Interviewer: The target is a nucleotidyltransferase domain-containing protein from Pseudomonadota: MDTGLSPQVVEKILTEFRKFPQLETAILYGSRALGTYKAGSDIDLSFLGKDLNQELVWKVSEALDDTLLPYVFDLSLLETIDNPDLKDHITRVGVVFYQREQHGCQPLTTRHEDS

The starting binder is a nanobody: QVQLVESGGGLVQPGGSLRLSCAASGSIDVLSTRGWYRQAPGKQRELVAHINFLDQTDYADSVKGRFTISRDNAKNTVYLQMNSLKPEDTAVYYCNEEGRERSIYSPGYTRGYNSWGQGTQVTVSS

Predicted structure:
């Protein structure tokens, strides 16, 4: 899948996410997850975390703004999404953008393809 | 590849309860649908319940109101609470993960997959 995001852009974004321990998973959806993006397409992310709330999402948004990356971020807290069409979209096309490491498990975003 | 280990099966009287657990380890797909299937001797494996990463659930008609699926993401574990058990619930119960390895770190399209545990016997008999 081609998201249109360079490894350097992705790493800058991930660096900000690591600063927030409450942010457990970020799911990319929308045109960049579908491969239908244009150069100016938003980066659509939905967040998971048991201790994550909307104020923390706003702080993540502020941190991303401070990177001065030339992208518009559409950030949401997954638990607050009530739109069934959006939930269906995320279920069907969502991809893991970020997953915080946890004991006893190897997150998909850090897995090696060596089985 | 994810490894799935079931526990909690056993022998119980009609009307009793059991709680099955399915612990996942290895390469876990956080976007997967996890679930329980069962197979009685001489029958095809059938869906009992499944739960996706949005906590949306679905149940076989024969278990609705008696069984509850849930998950604990911190432990990477899915549970099946089985209440009001009947002799027809006797089967080997298998946990399942249906997913796709969908990550920006694994570019290109990856196939869907199913992973299965080894099964745990549930026997409901007086």
């Amino acid at each position: 899948m081609d998201t249109g995001l360079s490894p350097q852009v992705v790493e800058k974004i991930l660096t900000e996410f690591r600063k927030f321990p409450q942010l457990e998973t970020a799911i990319l959806y929308g045109s960049r997850a579908l491969g239908t993006y244009k150069a100016g397409s938003d980066i659509d992310l939905s967040f998971l975390g048991k201790d994550l709330n909307q104020e923390l999402v706003w702080k993540v948004s502020e941190a991303l703004d401070d990177t001065l990356l030339p992208y518009v971020f559409d950030l949401s807290l997954l638990e607050t999404i009530d739109n069934p069409d959006l939930k269906d979209h995320i279920t069907r096309v969502g991809v893991v953008f970020y997953q915080r490491e946890q004991h006893g498990c190897q997150p998909l975003t850090t897995r090696h393809e060596d089985s | 590849q994810v490894q799935l280990v079931e526990s909690g099966g056993g022998l119980v009287q009609p009307g009793g309860s059991l709680r099955l657990s399915c612990a996942a380890s290895g390469s876990i797909d956080v976007l997967s649908t996890r679930g329980w299937y069962r197979q009685a001797p001489g029958k095809q494996r059938e869906l009992v319940a499944h739960i996706n990463f949005l906590d949306q659930t679905d149940y076989a008609d024969s278990v609705k109101g008696r069984f509850t699926i849930s998950r604990d993401n911190a432990k990477n574990t899915v549970y099946l609470q089985m209440n009001s058990l009947k002799p027809e619930d006797t089967a080997v119960y298998y946990c399942n993960e249906e997913g796709r390895e969908r990550s920006i770190y694994s570019p290109g399209y990856t196939r869907g997959y199913n992973s299965w545990g080894q099964g745990t016997q549930v026997t409901v008999s007086s």

Where do they meet?

Designer: The binder's CDR1 and CDR2 loops cover a hydrophobic patch including target Ile27, Leu78 and Ile90, while CDR3 pairs its backbone with the target strand at Val96. Numbering is sequential along each chain. All structures and outcomes here are computed predictions, untested by experiment.

Interviewer: What do S103G and I104V do together in CDR3?

Designer: The variant ranks lower than the start, which remains our template, the best design so far. Binder Ser103 grazes the target, while Ile104 rests against target Val10 and Phe97. After both mutations the binder cannot be placed reliably, and their effects cannot be separated.

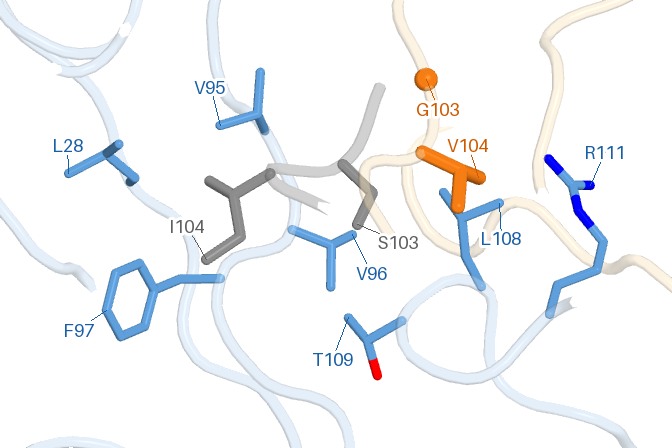
S103G and I104V laid onto the earlier pose near target Val95, Val96 and Phe97, with old side chains gray, new ones orange and target residues blue. Only one of the repeated predictions is pictured each time, with dashes for its possible hydrogen bonds; some don't hold up in repeat predictions, and the text doesn't count them.

Interviewer: And G26F, in CDR1?

Designer: Computed binding is about level, so the template stays. Binder Gly26 has a backbone hydrogen bond with target Gln106. With phenylalanine the pose shifts, and the ring finds no lasting partner.

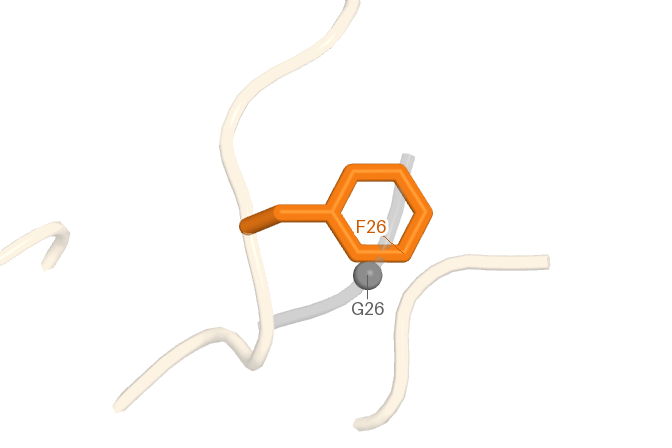
G26F, with the old binder laid onto the new pose.

Interviewer: What about R102Q, in CDR3?

Designer: The modelled interaction gets weaker. Binder Arg102 hydrogen-bonds to the backbone of target Thr91 and Arg92, lies against Val95 and pairs backbones with Val96. Glutamine leaves the pose uncertain, perhaps because it lacks arginine's reach and charge.

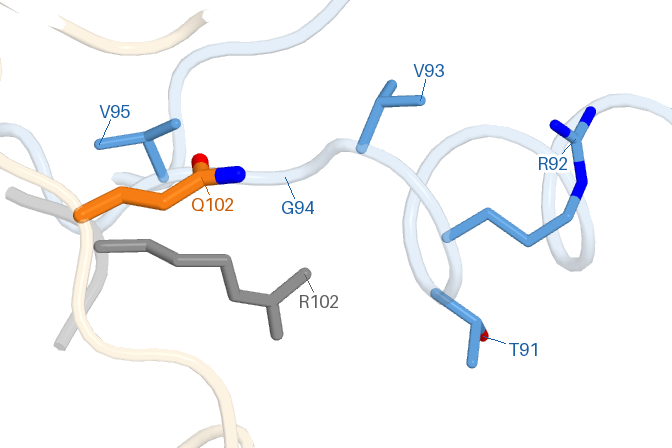
R102Q beside target Thr91, Arg92 and Val95.

Interviewer: How does I104S fare?

Designer: It is a far poorer predicted binder. The binder's isoleucine touches target Val10 and Phe97 while its backbone bonds to Val96; serine gives no dependable placement. A small polar group probably cannot fill that greasy space.

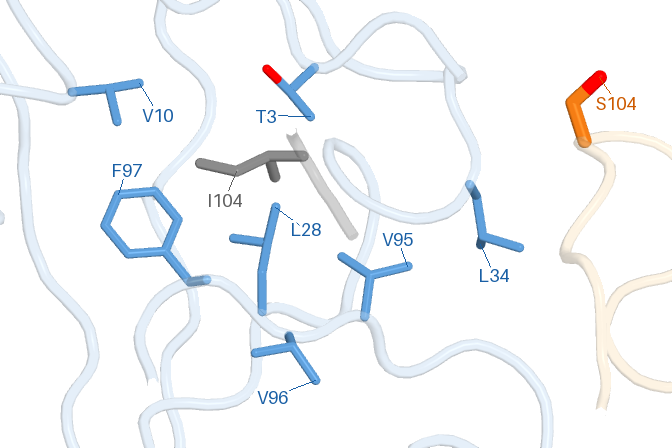
I104S laid onto the earlier pose, near target Val10, Val96 and Phe97.

Interviewer: What happens with Q56M, in CDR2?

Designer: Computed binding goes up, and this becomes the template. Binder Gln56 only brushes target Lys87 and Thr91, whereas methionine settles against Lys87, plausibly along its hydrocarbon stem. The pose shifts: binder Asn52 gains a hydrogen bond to target Thr91 and binder Leu54 reaches target Ile90, although binder Ile104 leaves target Val10.

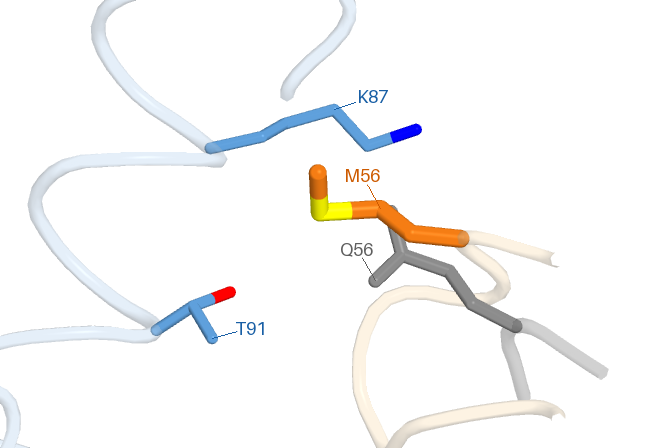
Q56M beside target Lys87 and Thr91.

Interviewer: And T110D, in CDR3?

Designer: It ranks higher and is carried forward with Q56M. The pose moves, but neither threonine nor aspartate holds a steady target contact, so the contacts do not explain the gain.

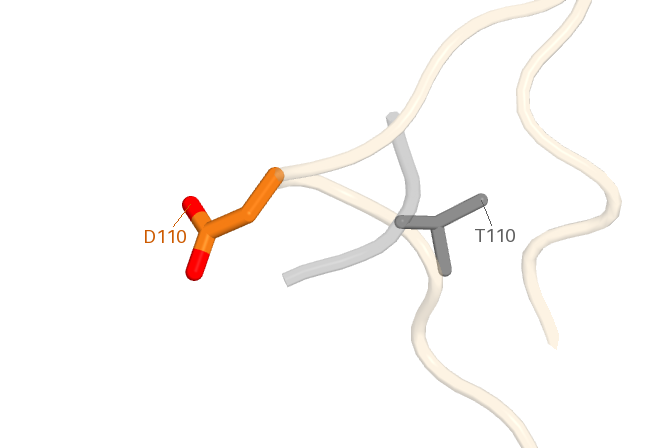
T110D, with the old binder overlaid on the new pose.

Interviewer: What does S106Y do in the same loop?

Designer: The variant is inferior by the score. Binder Ser106 has no stable partner; in the shifted pose, Tyr106 and Ser103 form backbone bonds with target Met1. Binder Arg102 gains target Val93, but both it and binder Ile104 lose their backbone bonds to target Val96. That strand pairing may be worth more than its replacements.

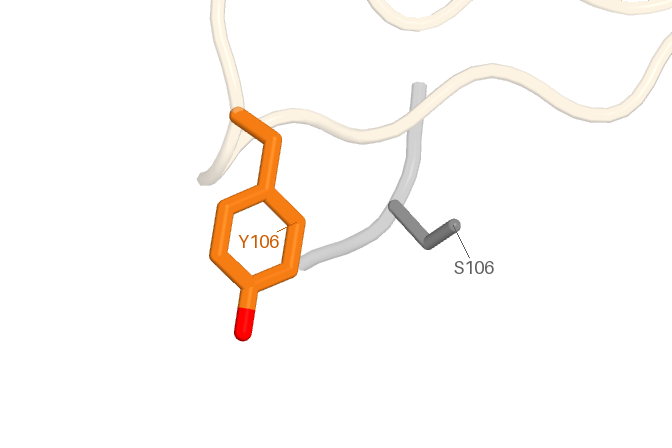
S106Y, with the old binder laid onto the new pose.

Interviewer: What about I104V on its own?

Designer: Computed binding goes down sharply. Valine keeps isoleucine's contacts with target Val96 and Phe97 and adds Thr3, while binder Tyr105 reaches target Val10 and Leu14 as the pose shifts. Those contacts do not account for the drop, though valine, a carbon smaller, may fill the space less well.

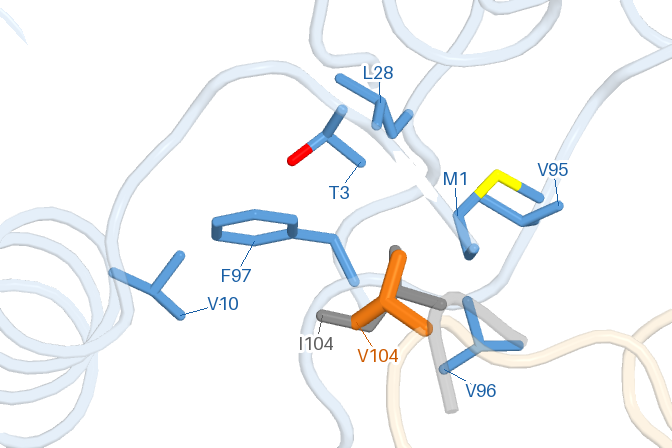
I104V among target Thr3, Val10, Val96 and Phe97.

Interviewer: And L31F, in CDR1?

Designer: That gives a poorer predicted binder. Phenylalanine retains leucine's contacts with target Ile27, Val95 and Val96 and adds Gly94. However, binder Phe53 loses target Ile27, and binder Arg102 loses its bond to the backbone of target Arg92. The bulkier ring may crowd its neighbours.

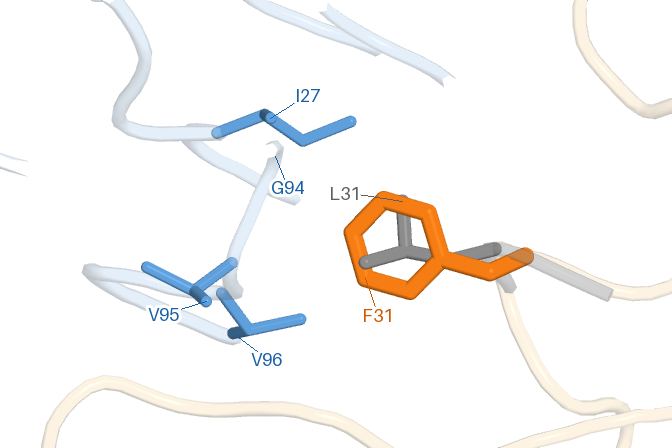
L31F beside target Ile27, Gly94, Val95 and Val96.

Interviewer: How does I104G compare with the template?

Designer: It ranks far lower. Glycine removes the side chain that meets target Phe97, and no trustworthy pose emerges. Its flexibility could also loosen the backbone pairing with target Val96.

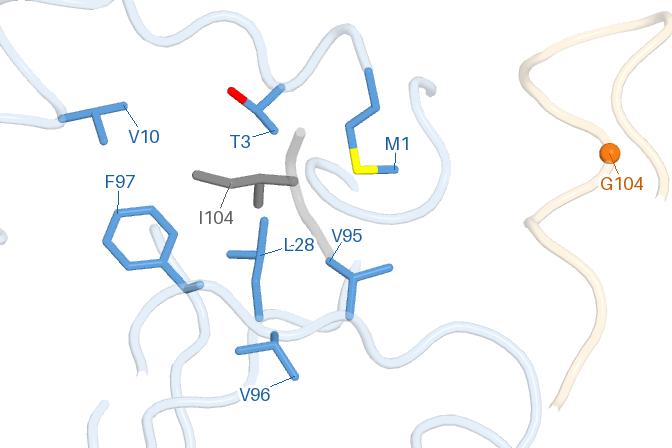
I104G laid onto the earlier pose, near target Val10, Val96 and Phe97.

Interviewer: What comes of F53K, in CDR2?

Designer: The modelled interaction gets much weaker. Binder Phe53 sits against target Ile27, Leu78, Ile90 and Thr91, whereas the lysine variant has no reliable placement. Burying a charge in this mostly nonpolar patch is probably costly.

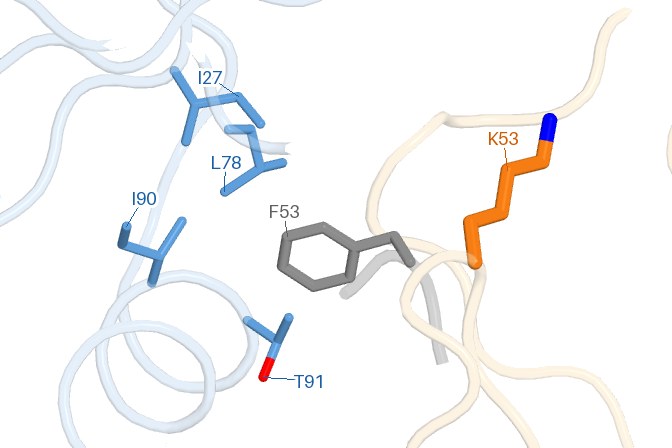
F53K among target Ile27, Leu78, Ile90 and Thr91.

Interviewer: And F53I together with E101Y, in CDR3?

Designer: This variant is superior by the score, and both mutations join the template. In a shifted pose, binder Ile53 keeps target Leu78 and trades the ring's other contacts for Leu48, still pairing hydrocarbon with hydrocarbon. Binder Glu101, which starts with a salt bridge to target Arg111, has no steady partner by now, and Tyr101 just skims target Leu108. Binder Leu31 loses target Val96. Neither mutation can take the credit alone.

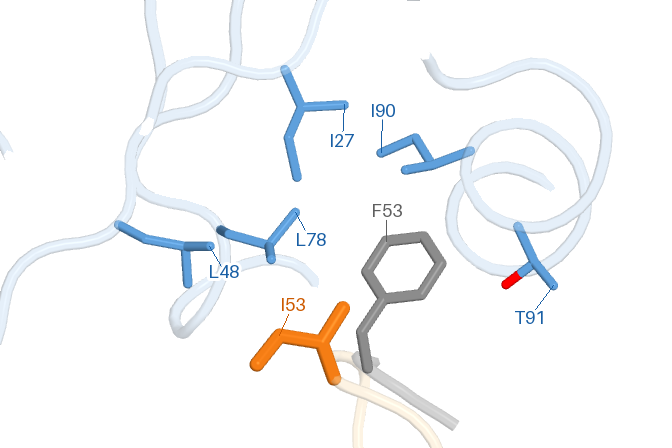
F53I among target Ile27, Leu48, Leu78 and Ile90.

Interviewer: What does I104V do on this template?

Designer: It is a much poorer predicted binder. Here binder Ile104 again touches target Val10, which valine loses while keeping Phe97 and the Val96 backbone bond. The pose shifts and binder Ile53 leaves target Leu48, although binder Met56 gains target Asp88 and Tyr105 gains target Leu14. Side-chain size seems to matter even with the backbone bond intact.

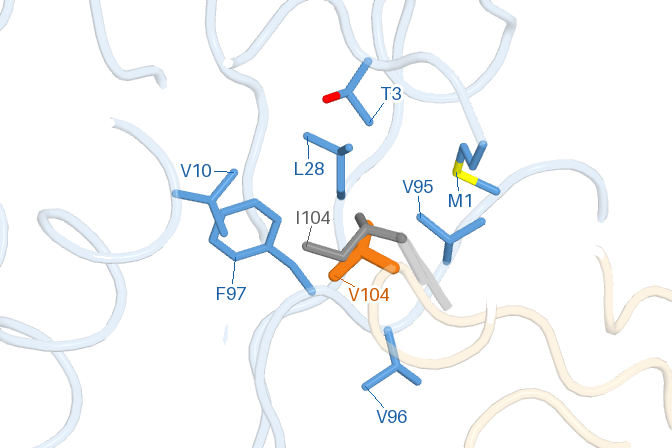
I104V near target Val10, Val96 and Phe97.

Interviewer: How about Y109D, in CDR3?

Designer: Computed binding goes down. Neither residue touches the target consistently, but the pose moves, and binder Arg102 loses its bonds to the target backbone at Thr91, Gly94 and Val96, while binder Arg100 picks up Gly94. The tyrosine may help indirectly by shaping the loop.

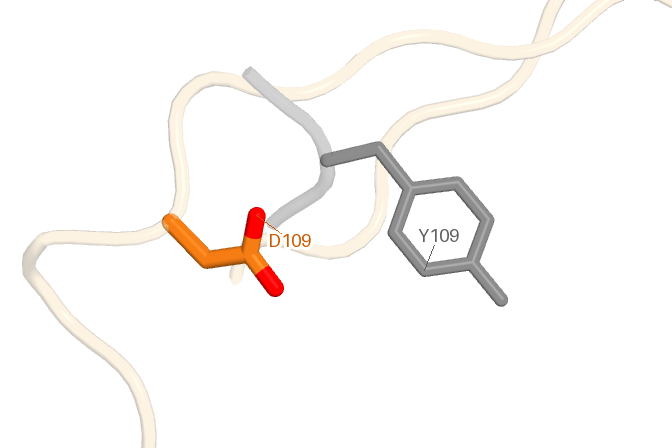
Y109D, with the old binder overlaid on the new pose.

Interviewer: And Y105A, also in CDR3?

Designer: The variant ranks far lower. Binder Tyr105 leans on target Thr109, whereas alanine keeps no regular contact. The pose shifts, and binder Ser103 swaps its packing against target Val96 for a hydrogen bond to that residue's backbone. The large ring may both cover target surface and brace the loop.

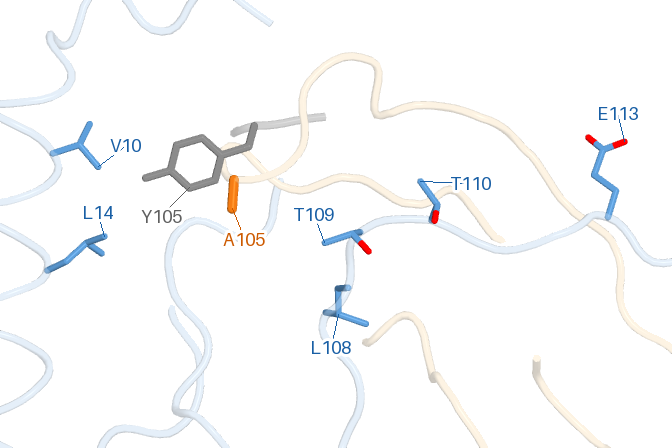
Y105A near target Val10, Leu14, Leu108 and Thr109.

Interviewer: Which design is best overall?

Designer: The one carrying F53I, Q56M, E101Y and T110D. It ranks far higher than the start, with moderate confidence in its predicted interface. Its sequence is: QVQLVESGGGLVQPGGSLRLSCAASGSIDVLSTRGWYRQAPGKQRELVAHINILDMTDYADSVKGRFTISRDNAKNTVYLQMNSLKPEDTAVYYCNEEGRYRSIYSPGYDRGYNSWGQGTQVTVSS

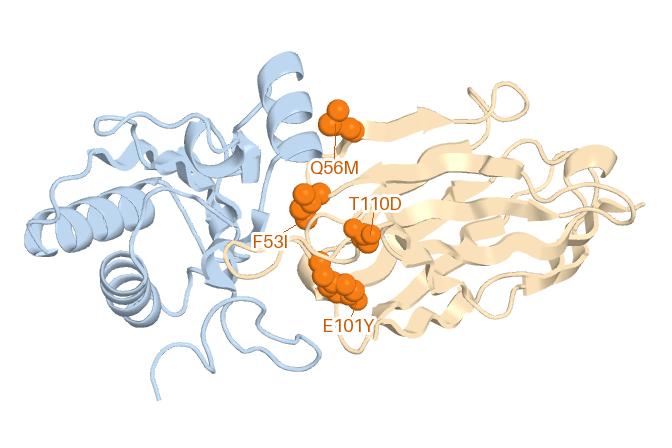
The whole final complex, with the target pale blue, the binder pale orange and side chains that differ from the start as orange spheres.

Interviewer: So what does this target want from a binder?

Designer: The predictions favor a CDR3 whose backbone pairs with target Val96. On the binder, they favor arginine at 102 to reach the target backbone, isoleucine at 104 against target Val10 and Phe97, and tyrosine at 105 beside target Thr109. Binder Tyr109 and Asp110 are preferred too, despite lacking steady contacts.

Across the hydrophobic patch, they favor nonpolar binder side chains: Leu31, Leu54 and a residue such as isoleucine at 53, with Met56 against target Lys87. The binder changes to avoid are shrinking 104 or 105, lysine at 53, glutamine at 102, extra bulk at 31, and loop mutations that undo the pairing with the target strand.